# How a nanobody meets a putative sensory transduction regulator

The starting design is a 119-residue nanobody whose three binding loops, the CDRs, rest against a patch of strands and loops on a putative sensory transduction regulator from Alphaproteobacteria. Every structure and binding effect described here is computed, and none is measured.

Target sequence: MKALSFALVAAFLPLPALAQTIGNSTAEAPLIKASAPEDVASEMQRLGYRAQLTTDNVGDPQIKSAAGGSNFLVWFYDCQDGNECGSIQFSVGFDTPSGLDLAVANEWNQQNRYGKAHLDDERDPYVQMDIAINGGMSPELFADNLKLWEDIVARFKQHIDW

Starting design: EVQLLESGGGLVQPGGSLRLSCAASGRTFNTYAMAWFRQAPGKERELVSEILRNGNINYADSVKGRFTISRDNSKNTLYLQMNSLKPEDTAVYYCNALTKSPGRISSYWGQGTLVTVSS

Predicted complex (target, then binder):
Amino acid sequence: MKALSFALVAAFLPLPALAQTIGNSTAEAPLIKASAPEDVASEMQRLGYRAQLTTDNVGDPQIKSAAGGSNFLVWFYDCQDGNECGSIQFSVGFDTPSGLDLAVANEWNQQNRYGKAHLDDERDPYVQMDIAINGGMSPELFADNLKLWEDIVARFKQHIDW
Amino acid sequence: EVQLLESGGGLVQPGGSLRLSCAASGRTFNTYAMAWFRQAPGKERELVSEILRNGNINYADSVKGRFTISRDNSKNTLYLQMNSLKPEDTAVYYCNALTKSPGRISSYWGQGTLVTVSS
């Protein structure tokens, strides 16, 4: 029995569509970096948060925002001459009529893994969440951290009877 | 802890000049935001000039073109060159330093130096 092998020559068309991913947004998922405060503010806005970029009193970037029904600040840290910042902190304080007992802050810190609490010199409560992003953070992880922060703010307000 | 000591105040005629100095303590002077404030009798303390960590310099409108802020990091010293002095510049002048720590900015003040502009 003679087997006739027929070699099929497949024509290789160039696949221009290997770069034809649907939409440009997948090619534009850049990391969120503290060294680019405008990009931090823009990503917060894209995620539906108010984000006003400004400058703090020492000349570092700062963002004014709101979450969990309260205004909060984004502080920038590890900056060189007001630039090239390496990390951010979400921070909110509450101006209470008489201040709180220190035990309120200590109880929060014992009961919660995220959001460090303290009282200022007037015994007004603060909760803060630091984010070390000096290599950049994916937009998805940044969104997760903002959602976590929103939940922290809401739970902290309930904890202090705000 | 930052300690600040002003000097160079005194009595001067209108149109004259003075140079204020502020000697600062601390090993990280180059990281401070520094400022001059003044307080005239019966008035609130007001910003005169500042130099921020990013190198930005700001002046109150009342002193622009007449006053110059500068710093010498090798001497841990802030300066205010005051030219074309006017009677309304009469005040106690205070040196101010701002330092930044987690979640707060701390402010430190000198005791002040008196500037009197009078005939």

Numbering runs sequentially along each chain, with no antibody scheme. The binder's Ala33 in CDR1, Leu52 and Arg53 in CDR2, and Leu98, Lys100 and Ile105 in CDR3 gather around Val58 on a target loop. Nearby, Lys100 forms salt bridges with the target's Asp56 and Asp60, and the CDR3 backbone hydrogen-bonds to its Tyr77. Each candidate is made from the current lead, the best design so far, and compared with it.

## Around the target's Val58

The binder's Arg53 lies against the target's Val58, bonds to it backbone to backbone and forms a salt bridge with Asp60, while binder Phe29 makes no lasting contact. What does Phe29Ser/Arg53His do to complex formation?

It is predicted to be strongly disfavoured, and no reliable bound arrangement emerges. Histidine, shorter and mostly neutral, probably cannot keep the salt bridge, but losing Phe29 could also unsettle CDR1. The effects cannot be separated.

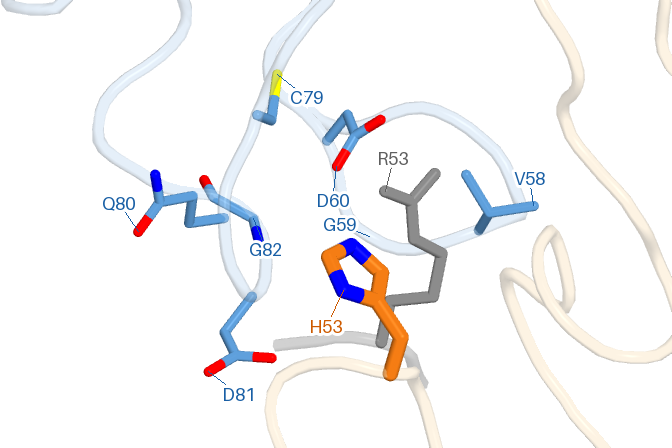
Arg53His is laid onto the starting pose near target Val58, Asp60 and Asp81, with the old side chain gray, the new one orange and target residues blue. The close-ups each come from a single predicted structure, whose polar contacts are dashed; a bond that most other predictions lack is treated as absent in the text.

Ile105 in CDR3 rests on the target's Asp56, Asn57, Val58 and Trp75. Is the Ile105Val candidate a stronger binder than the current lead, or a weaker one?

A weaker one, by prediction. Valine is just one carbon smaller, yet it reaches only Val58, which suggests that this position needs enough length to span the surface toward Trp75.

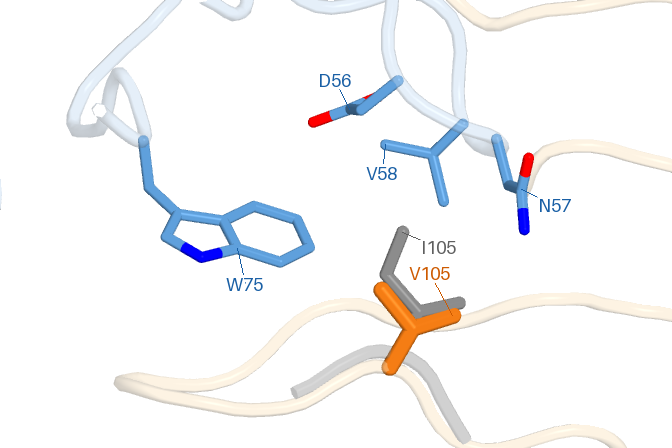
Ile105Val is shown with target Asp56, Asn57, Val58 and Trp75.

The binder's Leu52 covers the target's Val58 and Gly59. Does the Leu52Met candidate bind more tightly?

No, modelled binding is essentially unchanged, and leucine stays. Methionine keeps Val58 and trades Gly59 for Asn57, so a flexible hydrophobic side chain of similar size appears to do an equivalent job.

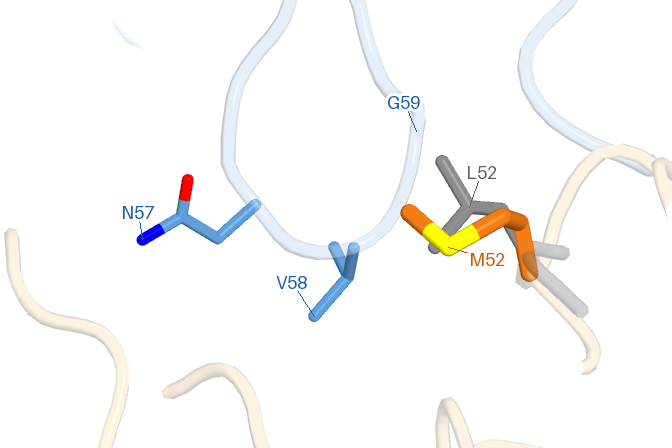
Leu52Met is shown beside target Asn57, Val58 and Gly59.

Leu98, at the base of CDR3, leans on the target's Asn57 and Val58. Would Leu98Ala help or hurt the interaction?

Neither, really, in the computed result, and the swap is not kept. Alanine only grazes Val58, while the binder's Lys100 settles against target Asp60 and its Ile105 leaves target Asp56. Either leucine's contacts are worth little or the small rearrangement makes up for them.

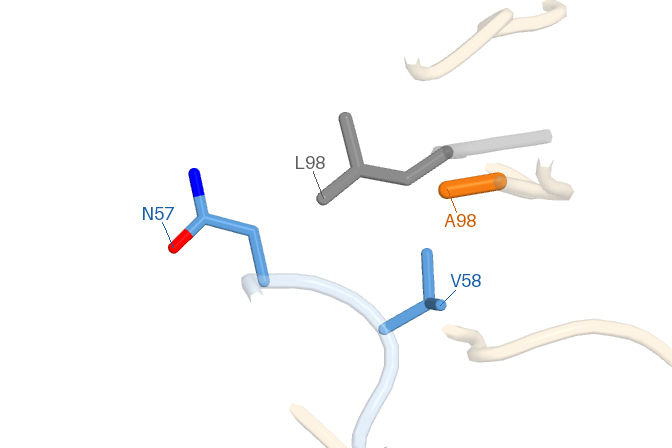
Leu98Ala is shown next to target Asn57 and Val58.

## Position 105 and the surrounding loops

Return to the binder's Ile105, spread across the target's Asp56, Asn57, Val58 and Trp75. Does Ile105Tyr leave affinity as it is?

No, predicted affinity increases, and this candidate becomes the current lead. Tyrosine lies against Asn57, Val58 and Trp75 and hydrogen-bonds to the Asn57 backbone, while the binder's Lys100 adds packing against target Asp60. The likely advantage is that a ring with a hydroxyl can both cover surface and make a polar link, which isoleucine's side chain cannot.

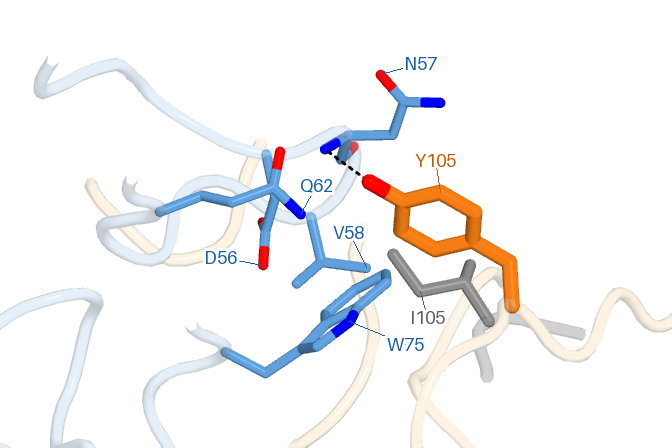
Ile105Tyr is shown among target Asp56, Asn57, Val58 and Trp75.

The binder's Ala33 touches the target's Val58, and its new Tyr105 holds Asn57, Val58 and Trp75. Would Ala33Gly/Tyr105Val bind better or worse than the current lead?

Far worse, the prediction says, with no dependable placement on the target. Both swaps remove carbon from around Val58, plausibly leaving it poorly enclosed. Valine at 105 has already cost something alone, but glycine's share is unknown.

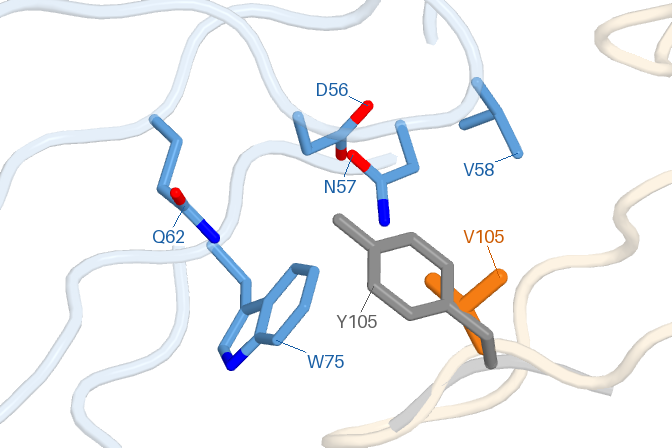
Tyr105Val is shown with target Asn57, Val58 and Trp75.

The binder's Tyr105 combines a bond to the target's Asn57 backbone with ring contacts that extend to Trp75. How does complex formation respond to Tyr105Arg?

It is predicted to be disfavoured. Arginine hydrogen-bonds to Asn57 but gives up the packing, and hydrogen bonds from binder Asn54 to target Gly59 and from binder Gly103 to target Tyr77 disappear. Length and polarity apparently do not replace the ring.

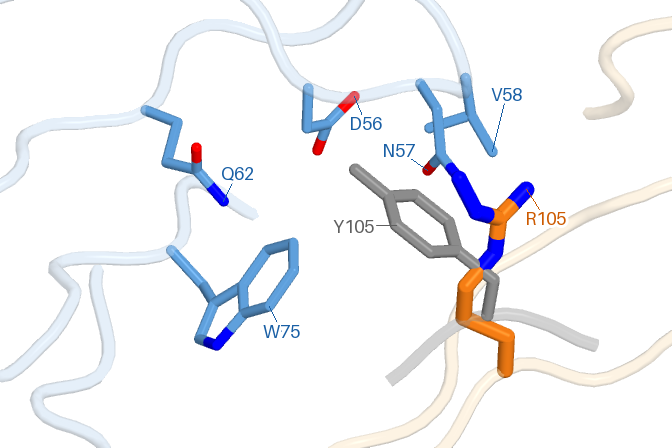
Tyr105Arg is shown near target Asp56, Asn57, Val58 and Trp75.

In the current lead, Arg53 bonds to the backbone of target Cys79 as well as engaging Val58 and Asp60. Does Arg53Tyr make a stronger binder or a weaker one?

A much weaker one is predicted, and the complex has no trustworthy geometry. This time the swap at 53 stands alone. A stiff, neutral ring cannot form the salt bridge to Asp60, and it may also fit poorly where a flexible chain lay.

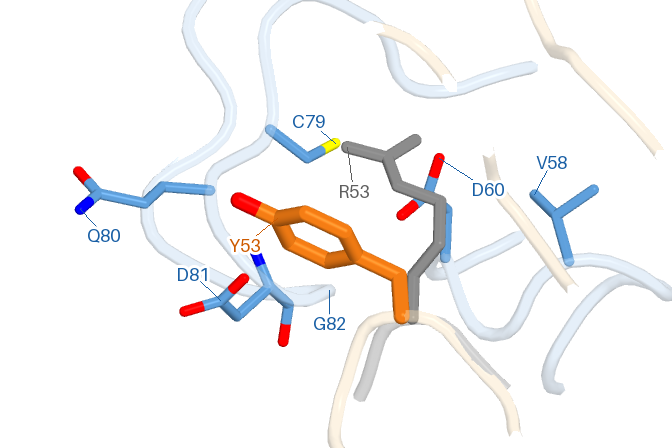
Arg53Tyr is laid onto the earlier design's pose near target Val58, Asp60, Cys79 and Asp81.

Consider the binder's Tyr105 again, seated on the target's Asn57, Val58 and Trp75. Does Tyr105Gln tighten binding?

No, computed binding is weaker. Like arginine, glutamine offers only a hydrogen bond to Asn57. The same bonds from the binder's Asn54 and Gly103 vanish, and its Leu98 loses touch with Asn57. The repetition suggests that tyrosine's packing also helps seat the neighbouring loops.

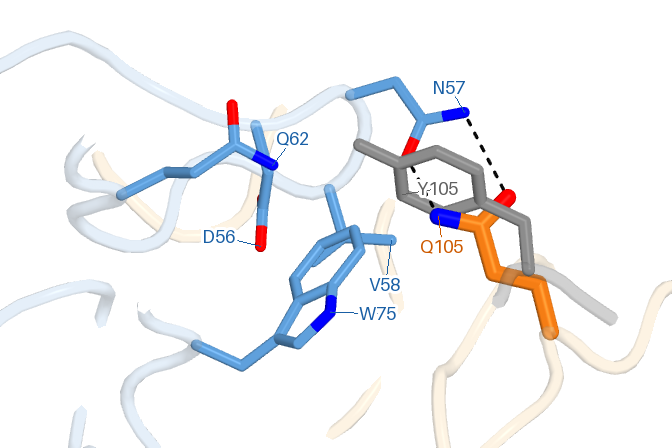
Tyr105Gln is shown beside target Asn57, Val58 and Trp75.

The binder's Asn54 touches target Gly59 and bonds to its backbone, while the backbone of binder Gly103 bonds to target Tyr77 and Gln89. Would Asn54Val/Gly103Ile help or hurt?

It is expected to hurt badly, and no convincing binding mode remains. Valine's side chain cannot hydrogen-bond, and branched isoleucine may crowd a spot where glycine lets the backbone come close. Either swap, or both, could be responsible.

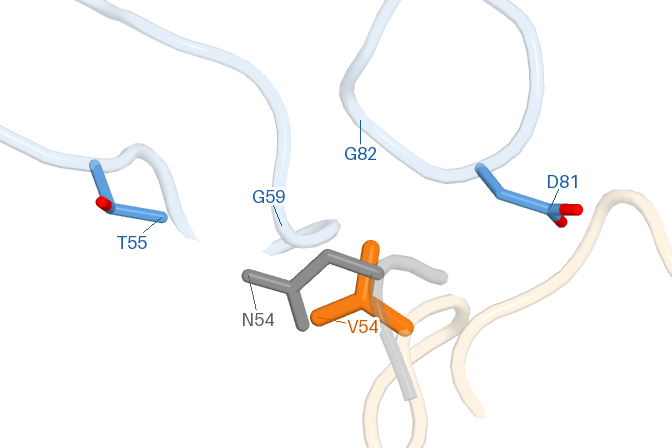
Asn54Val is shown with target Thr55, Gly59, Asp81 and Gly82.

## The acidic patch and the tip of CDR3

The binder's Arg53 engages target Val58, Asp60 and Cys79, and its Ser101 bonds through the backbone to target Tyr77. Is affinity unchanged by Arg53Lys/Ser101Met?

No, modelled affinity rises, and both swaps enter the current lead. Lysine preserves the Val58 contacts and the Asp60 salt bridge, gives up Cys79 and now lies against Asp81. Methionine keeps the backbone bond to Tyr77. A flexible positive side chain seems well suited between these aspartates, although the gain cannot be assigned to either swap alone.

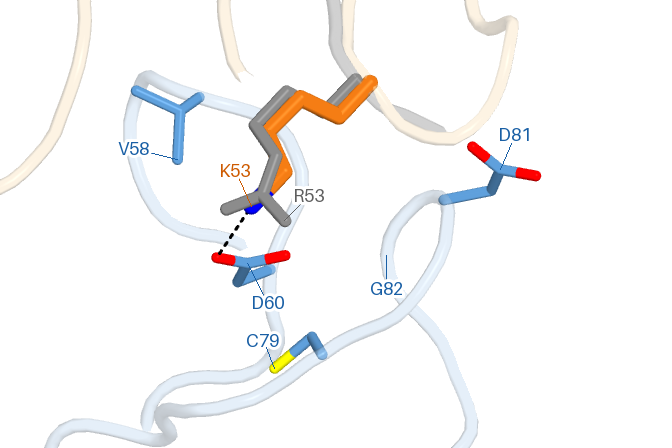
Arg53Lys is shown among target Val58, Asp60, Cys79 and Asp81.

Arg104 in CDR3 merely brushes the target's Trp75. Would the Arg104Lys candidate bind better or worse?

Worse, according to the prediction. Lysine finds no lasting partner, and although binder Lys53 adds packing on target Asp60, the binder's Asn54 and Gly103 lose their bonds to Gly59 and Tyr77. Arginine's faint direct contact does not explain the result; an indirect effect on the loop is possible.

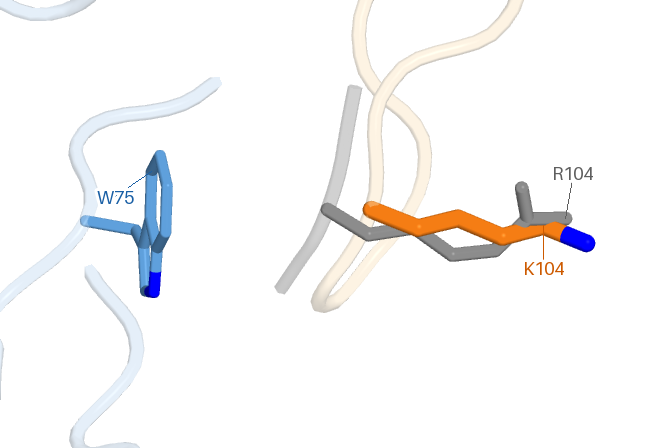
Arg104Lys is shown next to target Trp75.

The binder's Pro102 skims the target's Tyr77, Gln89, Lys116 and Gln128. What should Pro102Ile do to complex formation?

The prediction is that it disfavours the complex. The new backbone bonds to Tyr77 and Gln128, binder Arg104 forms a salt bridge with target Asp121, and the binder's Lys53 and Lys100 add packing on Asp60 and Asp56. However, its Asn54 and Met101 lose their hydrogen bonds. Perhaps the gains fall short because a greasy side chain now sits among polar groups.

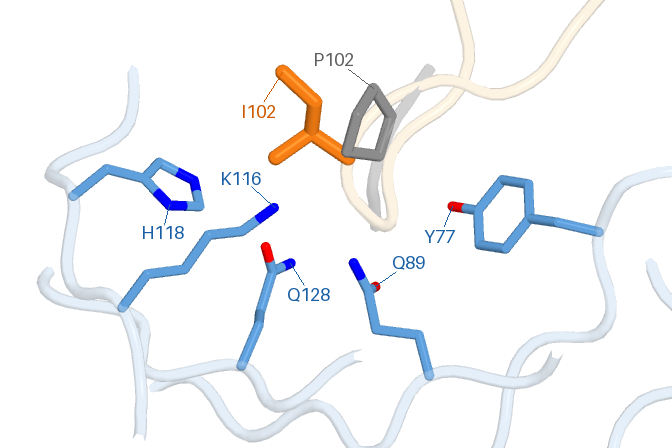
Pro102Ile is shown with target Tyr77, Gln89, Lys116 and Gln128.

So the binder still has Pro102, in light contact with target Tyr77, Gln89, Lys116 and Gln128. Is Pro102Asn a stronger binder or a weaker one?

A stronger one, as computed, and it becomes the current lead. Asparagine makes the same backbone bonds as isoleucine, again with the Arg104 salt bridge and Lys53 packing gained and the Met101 bond lost. But it also hydrogen-bonds to the target's Gln89 and Lys116. Since both replacements supply the backbone NH that proline lacks, the polar side chain probably makes the difference.

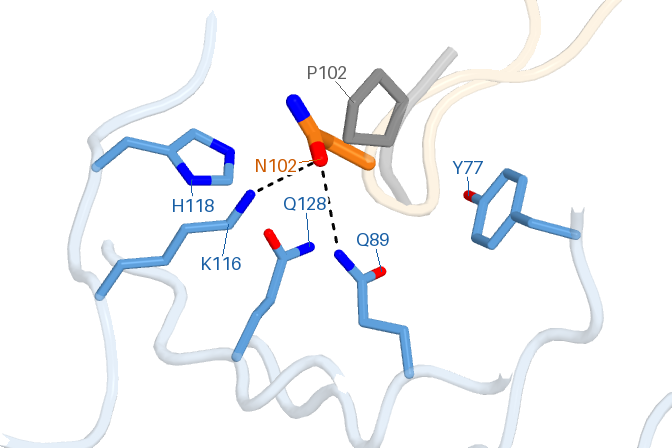
Pro102Asn is shown with target Tyr77, Gln89, Lys116 and Gln128.

## CDR2 and CDR3 across the site

Back in CDR2, Leu52 still rests on the target's Val58 and Gly59. Does Leu52Pro give tighter binding?

No, predicted binding is far weaker. Proline scarcely reaches either residue. Its ring also restricts the backbone, which may strain the loop right beside binder Lys53. Methionine, tolerated earlier, has both the reach and an ordinary backbone.

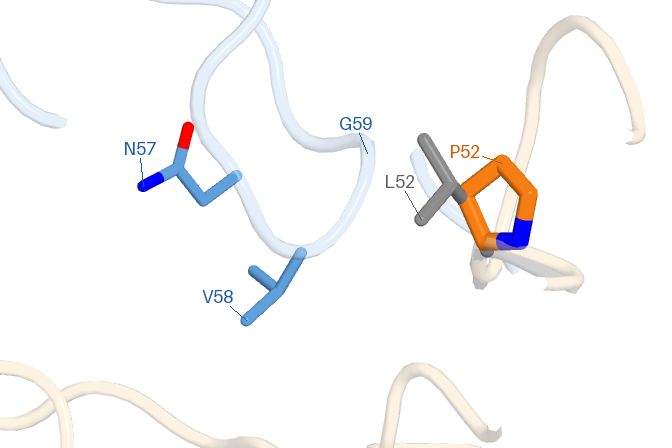
Leu52Pro is shown beside target Asn57, Val58 and Gly59.

The binder's Lys53 contacts target Val58, Asp60 and Asp81, while its Asn102 bonds to Tyr77, Gln89, Lys116 and Gln128. Would Lys53Arg/Asn102Asp help or hurt?

Hurt, by prediction. Arginine keeps Val58 and the Asp60 salt bridge and regains Cys79, but leaves Asp81; binder Lys100 adds packing on Asp60. Aspartate retains the backbone bonds and forms a salt bridge with Lys116, but drops Gln89. A charge costs more to strip of water than an amide does, which may matter here, though neither swap is tested alone.

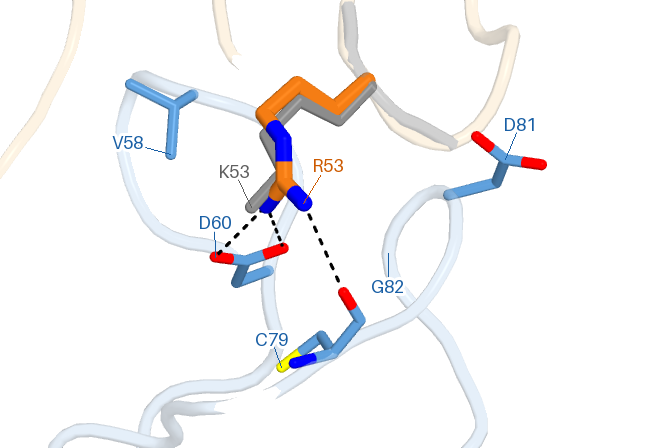
Lys53Arg is shown among target Val58, Asp60, Cys79 and Asp81.

The binder's Leu52 lies over target Val58 and Gly59, and its Gly103 backbone bonds to target Tyr77. Does Leu52Tyr/Gly103Leu leave affinity intact?

No, computed affinity drops sharply, and the binder cannot be placed with any certainty. Both swaps add bulk, so crowding is a reasonable guess. Each candidate that replaces Gly103 fares very poorly, but each carries another swap, so the case for glycine is only suggestive.

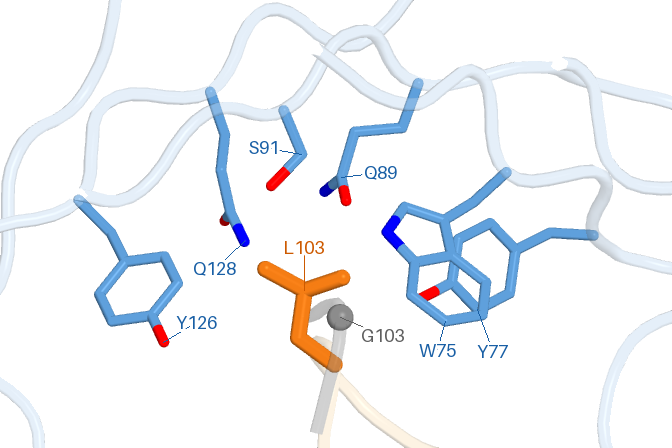
Gly103Leu is shown near target Trp75, Tyr77, Gln89 and Gln128.

The binder's Tyr105 still covers target Asn57, Val58 and Trp75 and bonds to the Asn57 backbone. Would Tyr105Trp bind better or worse than the current lead?

Worse, as modelled. Tryptophan covers the same residues and Asp56 too, but the hydrogen bond is gone, and binder Leu98 comes away from Asn57. Arginine and glutamine offer bonding without packing, and tryptophan offers the reverse. Tyrosine seems to be preferred because it supplies both.

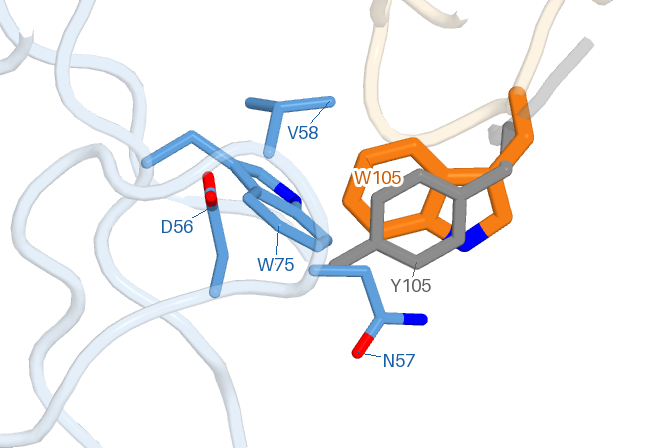
Tyr105Trp is shown with target Asp56, Asn57, Val58 and Trp75.

## The whole interface

The best design overall carries Arg53Lys/Ser101Met/Pro102Asn/Ile105Tyr. It is predicted to bind far better than the starting design, and its interface is modelled with confidence.

Final design: EVQLLESGGGLVQPGGSLRLSCAASGRTFNTYAMAWFRQAPGKERELVSEILKNGNINYADSVKGRFTISRDNSKNTLYLQMNSLKPEDTAVYYCNALTKMNGRYSSYWGQGTLVTVSS

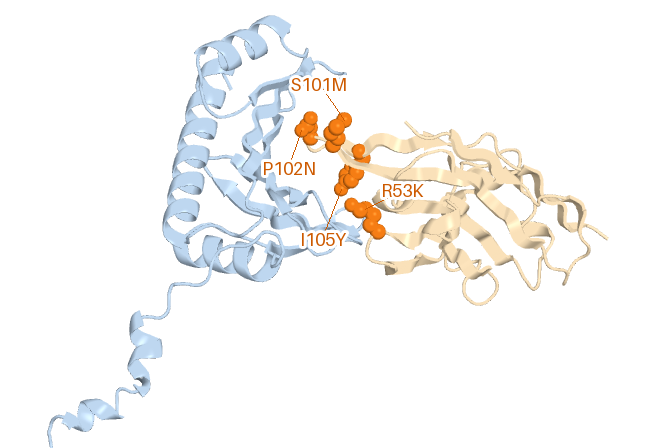
The final complex is shown with the target pale blue, the binder pale orange and the side chains that differ from the start as orange spheres.

What does this target want from a binder? The predictions favour a snug hydrophobic collar around its Val58, formed by the binder's Ala33, Leu52, Leu98 and Tyr105. Position 105 does best with tyrosine, which reaches target Trp75 while bonding to the Asn57 backbone. Position 52 accepts leucine or methionine, and 98 tolerates alanine.

Toward the target's Asp56, Asp60 and Asp81, the predictions favour flexible positive side chains, with lysine at binder position 53 and at 100, though the latter is never varied. Toward its Gln89 and Lys116, they favour a neutral amide at 102, followed by Gly103, whose backbone meets target Tyr77, and Arg104, which pairs with target Asp121.

They argue against proline at 52, tyrosine at 53, isoleucine at 102, lysine at 104, and side chains at 105 that offer only packing or only a hydrogen bond. Histidine at 53, aspartate at 102, bulk at 103 or 52, and the swaps tried at 29, 33 and 54 also call for caution, although that evidence comes only from paired swaps.